Interviewer: The target is a DUF2285 domain-containing protein from Mesorhizobium, possibly just one domain of it.

Target sequence: MPNKASAVSTHVPWSGHLTAYDREHQPIFLMLLQAWFEEAGVEEMAEILGIDPWEEPVRARDAVRSHLDRLVWQLLTTGLFKD

Starting antibody Fv, numbered sequentially along each chain: VH: QVQLVQSGAEVKKPGSSVKVSCKASGGTLSNYIVGWVRQAPGQGLEWVGSVAAESGTTNYARKFQGRVTITADKSSNIAYMELTSLRFEDTAVYYCARSIRIYRGGYHYPRPTAFGVWGQGTTVTVSS VL: QSALTQPPSASGSPGQSVTISCTGTYNNIVGGLFVSWYQQHAGKVPKLMIFEGSKRPSGVPDRFSGSKSGNTASLTVSGLQAEDEADYYCSSFDVRQNAVVFGGGTKLTVL

Predicted complex (target, then binder):
């Protein structure tokens, strides 16, 4: 089992407020944001999440999608990553 | 059927302020994102900003930063946009719009870039 | 100077298919995840036709379809009808602007 404090979920827990998952995985969200700025593809983003996109293509795609959905919510509706 | 009903047209002088209301009926703003989009005469759509109605937190387009305030009152089901220091180029129709929500991976959440319900628009004319 | 570039016009005859492109200048399209398409008839409010790059809200006919390739999203209107004459806007999230962005719009004319 991966370390539970650092393990990514395939589907990010959702709330209209910042969650414990958001706070515990802030470094991962920052890495995804930086990758997006640098025009990384979905495969590189999956590797940032610790998922091999060739071994687990469905989980990789779902996790990248889920984390990007949450990241955009964080960027548009919170102060996280503003400073 | 959810509807967004906006306050009436405004004629304003340069340097003044306008506050447009957007009331939801037949549905709620809670757990949605409310966006404000404007359209100047003969022009395209331009995003002004959004508010997450649950938390009250906002994001604004850079060109409006410092001049716009967007709020949502969950209890009354009304969102507001206030634009200050009005200029002639702020003449436009101002729309409020509510995001859609999707179900994915066991969670319901809003799509902040997909506005499914639109108000009728509020014409703001800035004229001396 | 939209972050999303659309052709200013498109046209087709009744029954034909027309495709409208929406090209980002950055990594805006991201597999279509945040891409929406809106239809706006003259003097009317915008209507959401496509979200998530290819999904249709309830009540939108299946002759409207969305797709993507690279940093370009596309809206295809098949079986073109007179009532399809309208302005069409794409939108997405622009990570560098931290903003929802719209394309400049495409006027679709039915010949």

Designer: All structures and binding effects here are computed predictions, not experimental measurements.

Interviewer: The first candidate combines heavy T57Q and G105S. What do the old residues touch?

Designer: Heavy T57 rests against target T77 and hydrogen-bonds to its backbone, while heavy G105 grazes target H11. The pair is predicted to weaken binding sharply. No reliable pose emerges, leaving the cause unclear.

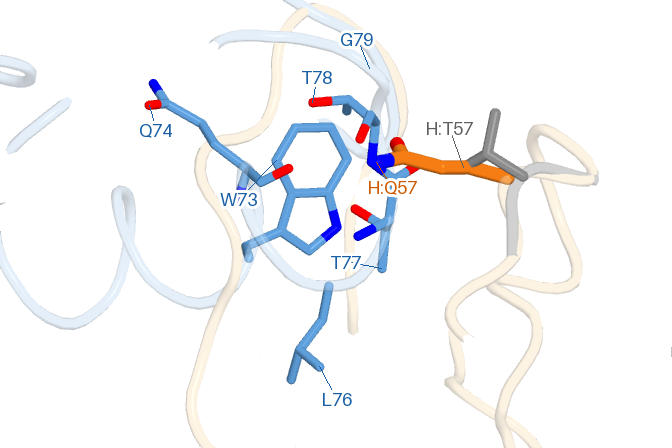
Heavy T57Q overlaid on the incumbent's pose near target T77, with the old side chain gray, the new orange and target residues blue. In every panel, a dashed line is a polar contact in that particular model; the text goes by what most predictions agree on, which may be fewer bonds.

Interviewer: What about heavy N59T with light F34N?

Designer: Heavy N59 meets target L76, and light F34 contacts target W36, L68, D69 and V72. Predicted binding is far weaker, with no dependable pose. Small, polar asparagine may suit that largely hydrophobic patch poorly, though either mutation could be responsible.

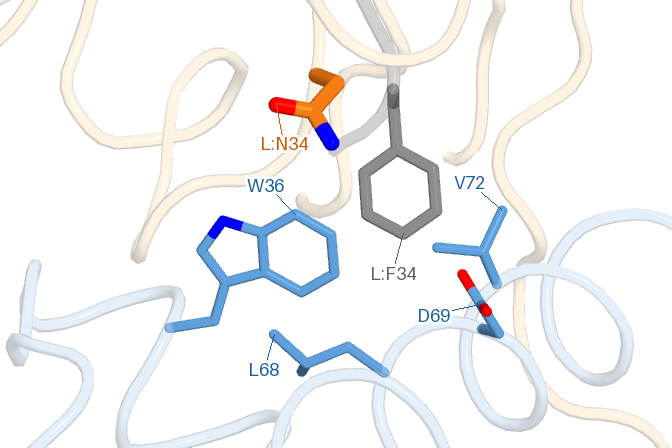
Light F34N overlaid on the incumbent's pose beside target W36, L68, D69 and V72.

Interviewer: And heavy T57Y with light V30L?

Designer: Heavy T57 has that bond to target T77, and light V30 leans on target W36. Together the mutations are predicted to strengthen binding, making this the incumbent. Tyrosine gives up the bond but covers target T77 and T78, while leucine retains W36. Broader packing may explain the gain.

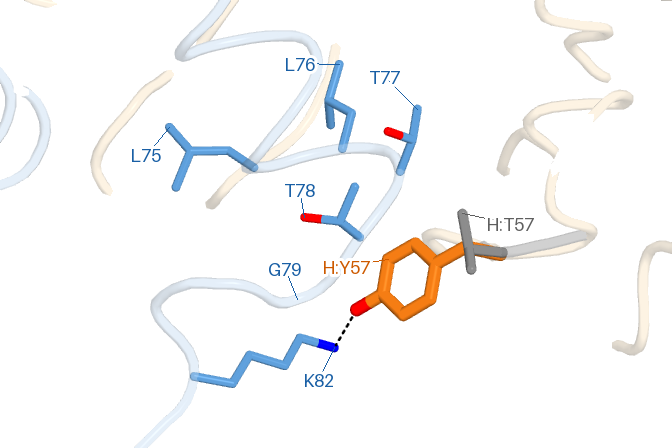
Heavy T57Y beside target T77 and T78.

Interviewer: How do heavy A52V and Y109T fare?

Designer: Heavy A52 sits against target T77. Heavy Y109 touches target W14 and hydrogen-bonds to the backbone of target V12. A large weakening of binding is predicted, and placement becomes uncertain. Valine might crowd its site, or threonine might lack tyrosine's reach.

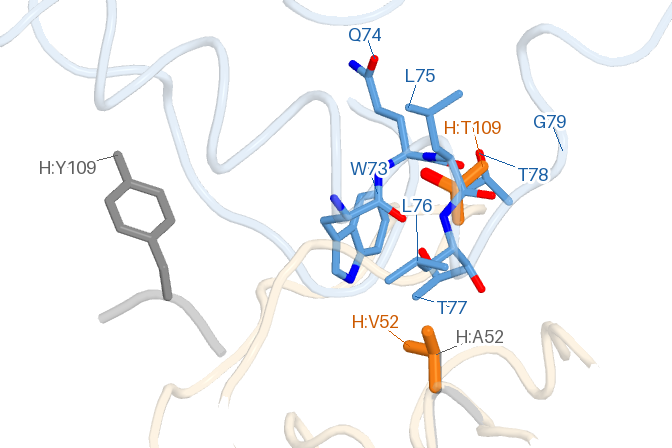
Heavy Y109T and A52V overlaid on the incumbent's pose near target W73 through G79.

Interviewer: Suppose heavy Y109W comes with heavy I102H?

Designer: Heavy Y109 has those same contacts, while I102 has no consistent partner. This is predicted to weaken binding greatly, without a trustworthy pose. Both replacements of Y109 remove its hydroxyl-bearing ring, which may matter, but neither is tested alone.

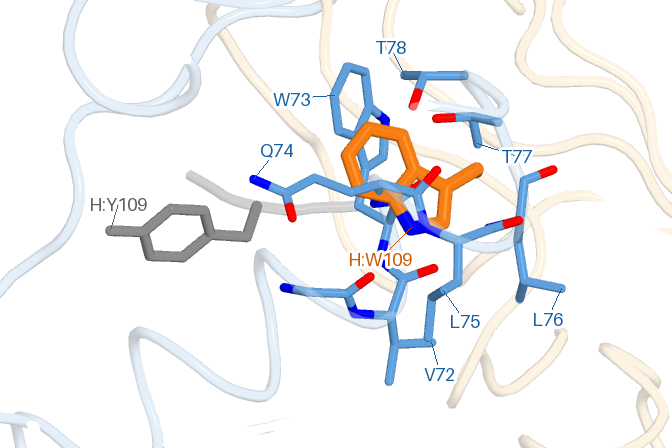
Heavy Y109W overlaid on the incumbent's pose near target L71 through T78.

Interviewer: What happens with heavy S55T and light E52L?

Designer: Heavy S55 brushes target G16, and light E52 forms a salt bridge with target R65. Binding is predicted to weaken substantially. The pose is unresolved, but leucine cannot pair with arginine's charge, a plausible cost.

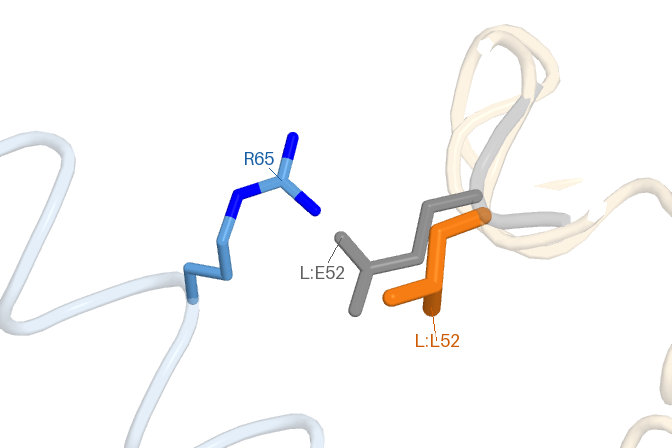
Light E52L overlaid on the incumbent's pose beside target R65.

Interviewer: And heavy P112L with light F93L?

Designer: Heavy P112 touches target L76, while light F93 spans target W36, V72, L75 and L76. The prediction is much weaker binding. Heavy L112 adds target V72, but light L93 loses L75 and L76. Contacts gained elsewhere apparently cannot make up for the smaller side chain or the loss of proline's rigidity.

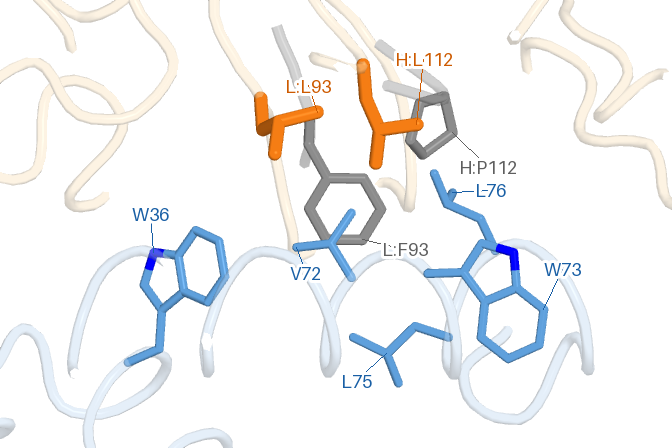
Light F93L and heavy P112L among target W36, V72, L75 and L76.

Interviewer: What do light F34I and R96E do?

Designer: Light F34 covers the patch around target V72. Light R96 lies against target F37 and hydrogen-bonds to its backbone. These mutations are predicted to weaken binding severely, leaving no credible pose. Hydrophobicity alone may not replace the ring, or the charge reversal may be responsible.

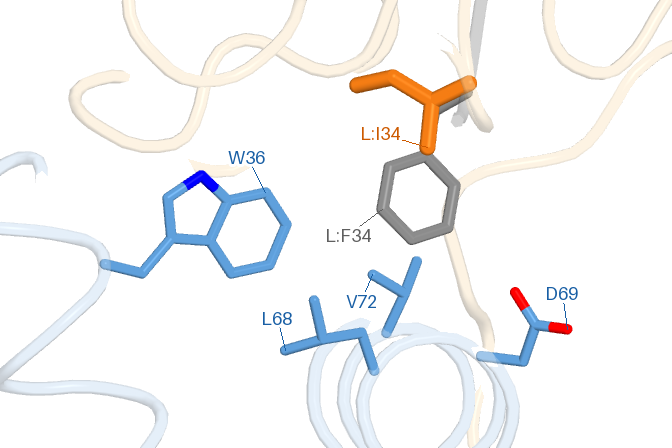
Light F34I overlaid on the incumbent's pose beside target W36, L68, D69 and V72.

Interviewer: How about heavy H108K with light N98R?

Designer: Heavy H108 skims target W14. Light N98 touches target L75 and bonds to its backbone. Predicted binding weakens drastically. Both mutations add positive charge, but without a reliable pose the contacts offer no explanation.

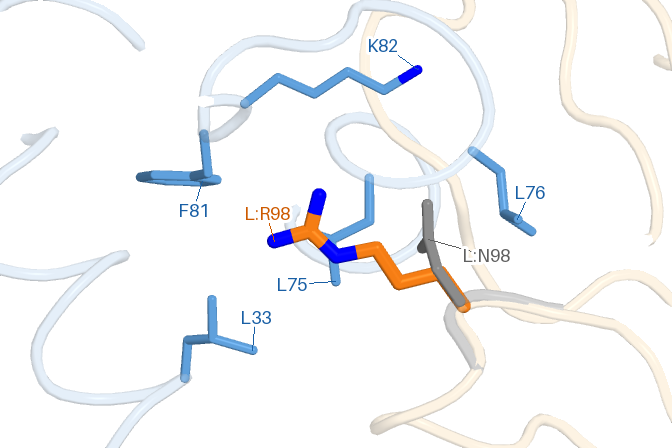
Light N98R overlaid on the incumbent's pose near target L75, F81 and K82.

Interviewer: And heavy Y57T with heavy P110Q?

Designer: Heavy Y57 covers target T77 and T78, and heavy P110 rests on target W14. Binding is predicted to weaken markedly, with no settled pose. Threonine supports a pose in the starting design, so suspicion falls more on losing the proline, which may shape its loop.

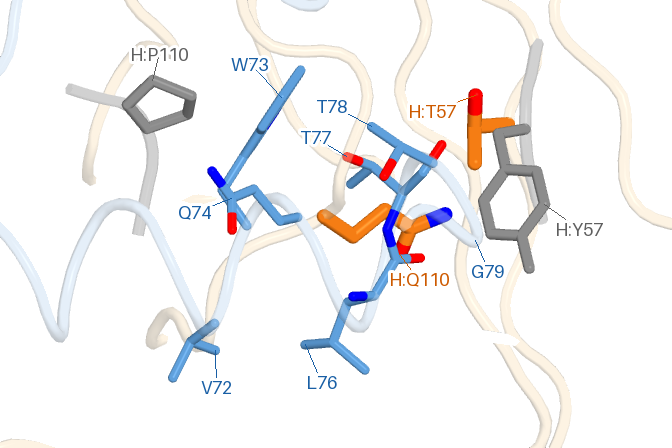
Heavy Y57T and P110Q overlaid on the incumbent's pose near target W73, T77 and T78.

Interviewer: What if light N98R accompanies light G31D?

Designer: Light N98 has its backbone bond to target L75, and light G31 has no regular contact. This candidate is predicted to strengthen binding and becomes the incumbent. Arginine keeps touching L75 without that bond. Aspartate meets target V42, forms salt bridges with target R61 and R65, and adds a backbone hydrogen bond with R65. Charge pairing probably helps, and the result casts suspicion on heavy H108K earlier.

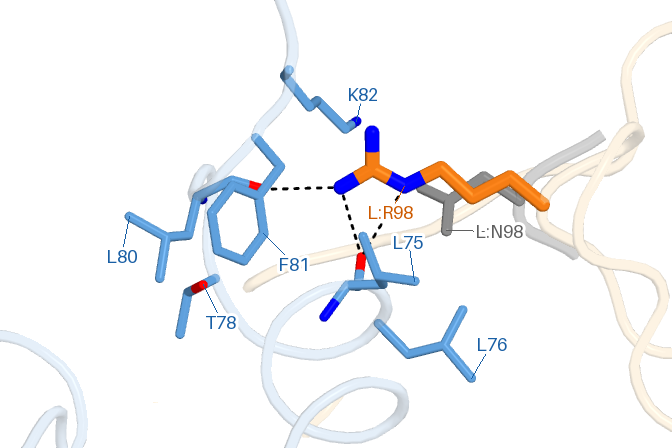
Light N98R near target L75, F81 and K82.

Interviewer: Next, heavy R104N with light L30S?

Designer: Heavy R104 forms a salt bridge with target D69, though near the like-charged target R65. Light L30 now contacts target W36, M45 and L68. The pair is predicted to weaken binding. Asparagine only grazes target H11, and serine has no lasting contact, so lost charge pairing and hydrophobic packing could both contribute.

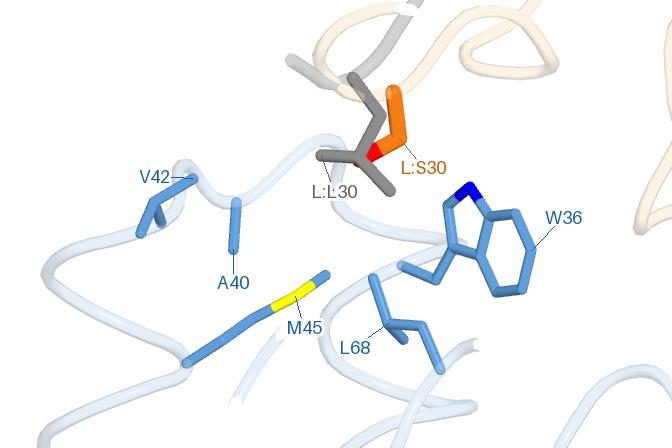
Light L30S near target W36, M45 and L68.

Interviewer: What about heavy Y57F and T58W?

Designer: Heavy Y57 now lies along target L76 through G79 and K82, hydrogen-bonding to K82 and the T78 backbone. Heavy T58 just reaches target K82. Weaker binding is predicted. Phenylalanine retains only target T77 and T78, while heavy W58 makes a backbone-to-backbone bond with T77. The missing hydroxyl may matter, though tryptophan's bulk could too.

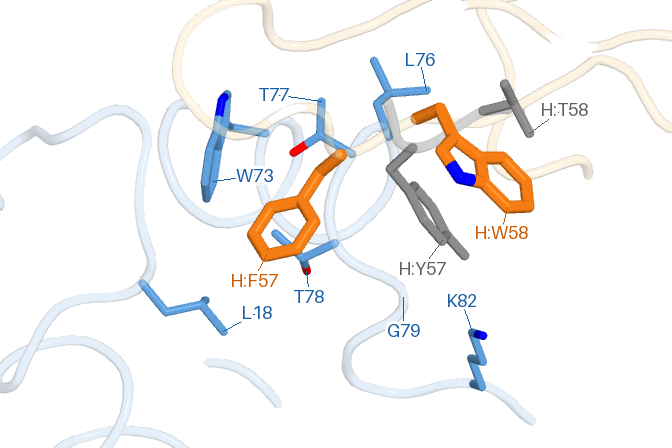
Heavy Y57F and T58W beside target T77, T78 and K82.

Interviewer: And heavy H108D with light L33Y?

Designer: Heavy H108 scarcely contacts target W14, and light L33 rests on target R65 and L68. The mutations are predicted to strengthen binding, giving a new incumbent. Tyrosine lies against target R65 and D69 and hydrogen-bonds to D69, plausibly suiting this charged edge better than leucine. Aspartate has no stable contact, though neighboring heavy Y107 gains target H11 and V12, so credit remains uncertain.

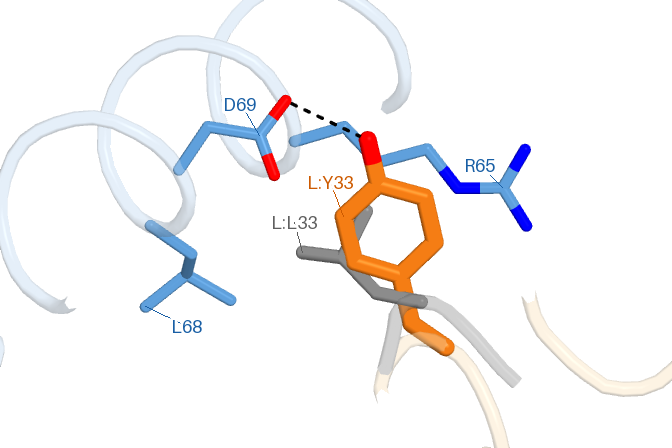
Light L33Y beside target R65, L68 and D69.

Interviewer: How does heavy S50Y with light A99P fare?

Designer: Both old residues lightly touch target L76. Binding is predicted to weaken greatly. Tyrosine contacts L76 and bonds to its backbone, but proline makes no consistent contact, and heavy N59 loses its hold on target L75 and L76. The new ring may displace that neighbor, or proline may distort its loop.

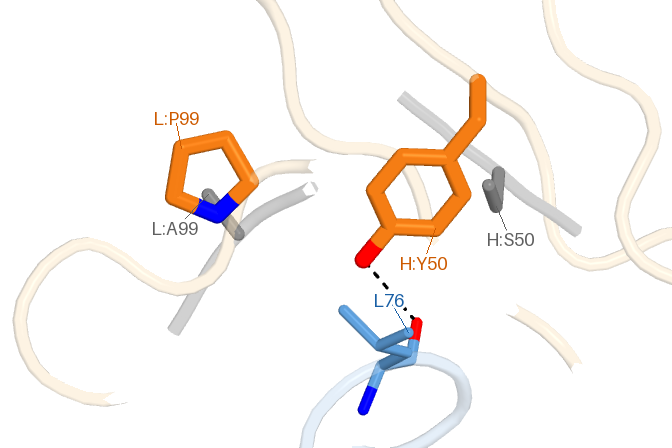
Heavy S50Y and light A99P around target L76.

Interviewer: Which design comes out best overall?

Designer: The incumbent carrying heavy T57Y and H108D with light V30L, G31D, L33Y and N98R. It is predicted to bind far more strongly than the start, with a confidently modelled interface.

Final sequences: VH: QVQLVQSGAEVKKPGSSVKVSCKASGGTLSNYIVGWVRQAPGQGLEWVGSVAAESGYTNYARKFQGRVTITADKSSNIAYMELTSLRFEDTAVYYCARSIRIYRGGYDYPRPTAFGVWGQGTTVTVSS VL: QSALTQPPSASGSPGQSVTISCTGTYNNILDGYFVSWYQQHAGKVPKLMIFEGSKRPSGVPDRFSGSKSGNTASLTVSGLQAEDEADYYCSSFDVRQRAVVFGGGTKLTVL

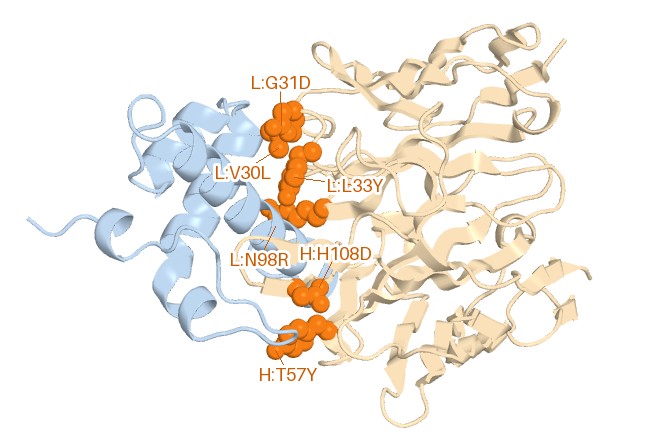
The whole final complex, with the target pale blue, the binder pale orange and side chains differing from the start as orange spheres.

Interviewer: What does this target want from a binder?

Designer: The predictions favor aromatic rings at light 34 and 93, with leucine at light 30, over the hydrophobic surface around target W36, V72 and L76. They favor tyrosine at heavy 57 along target T77 and T78, and heavy Y107, Y109 and P110 against target W14. Target D69 suits arginines at heavy 104 and 111 and tyrosine at light 33. Acids at light 31 and 52 can pair with target R65, although those bridges do not persist in the final model.

Because mutations come in pairs, individual preferences remain inferences. Still, the predictions argue against shrinking the central aromatics, replacing the prolines at heavy 110 and 112, removing charge partners, placing lysine at heavy 108 or crowding target L76.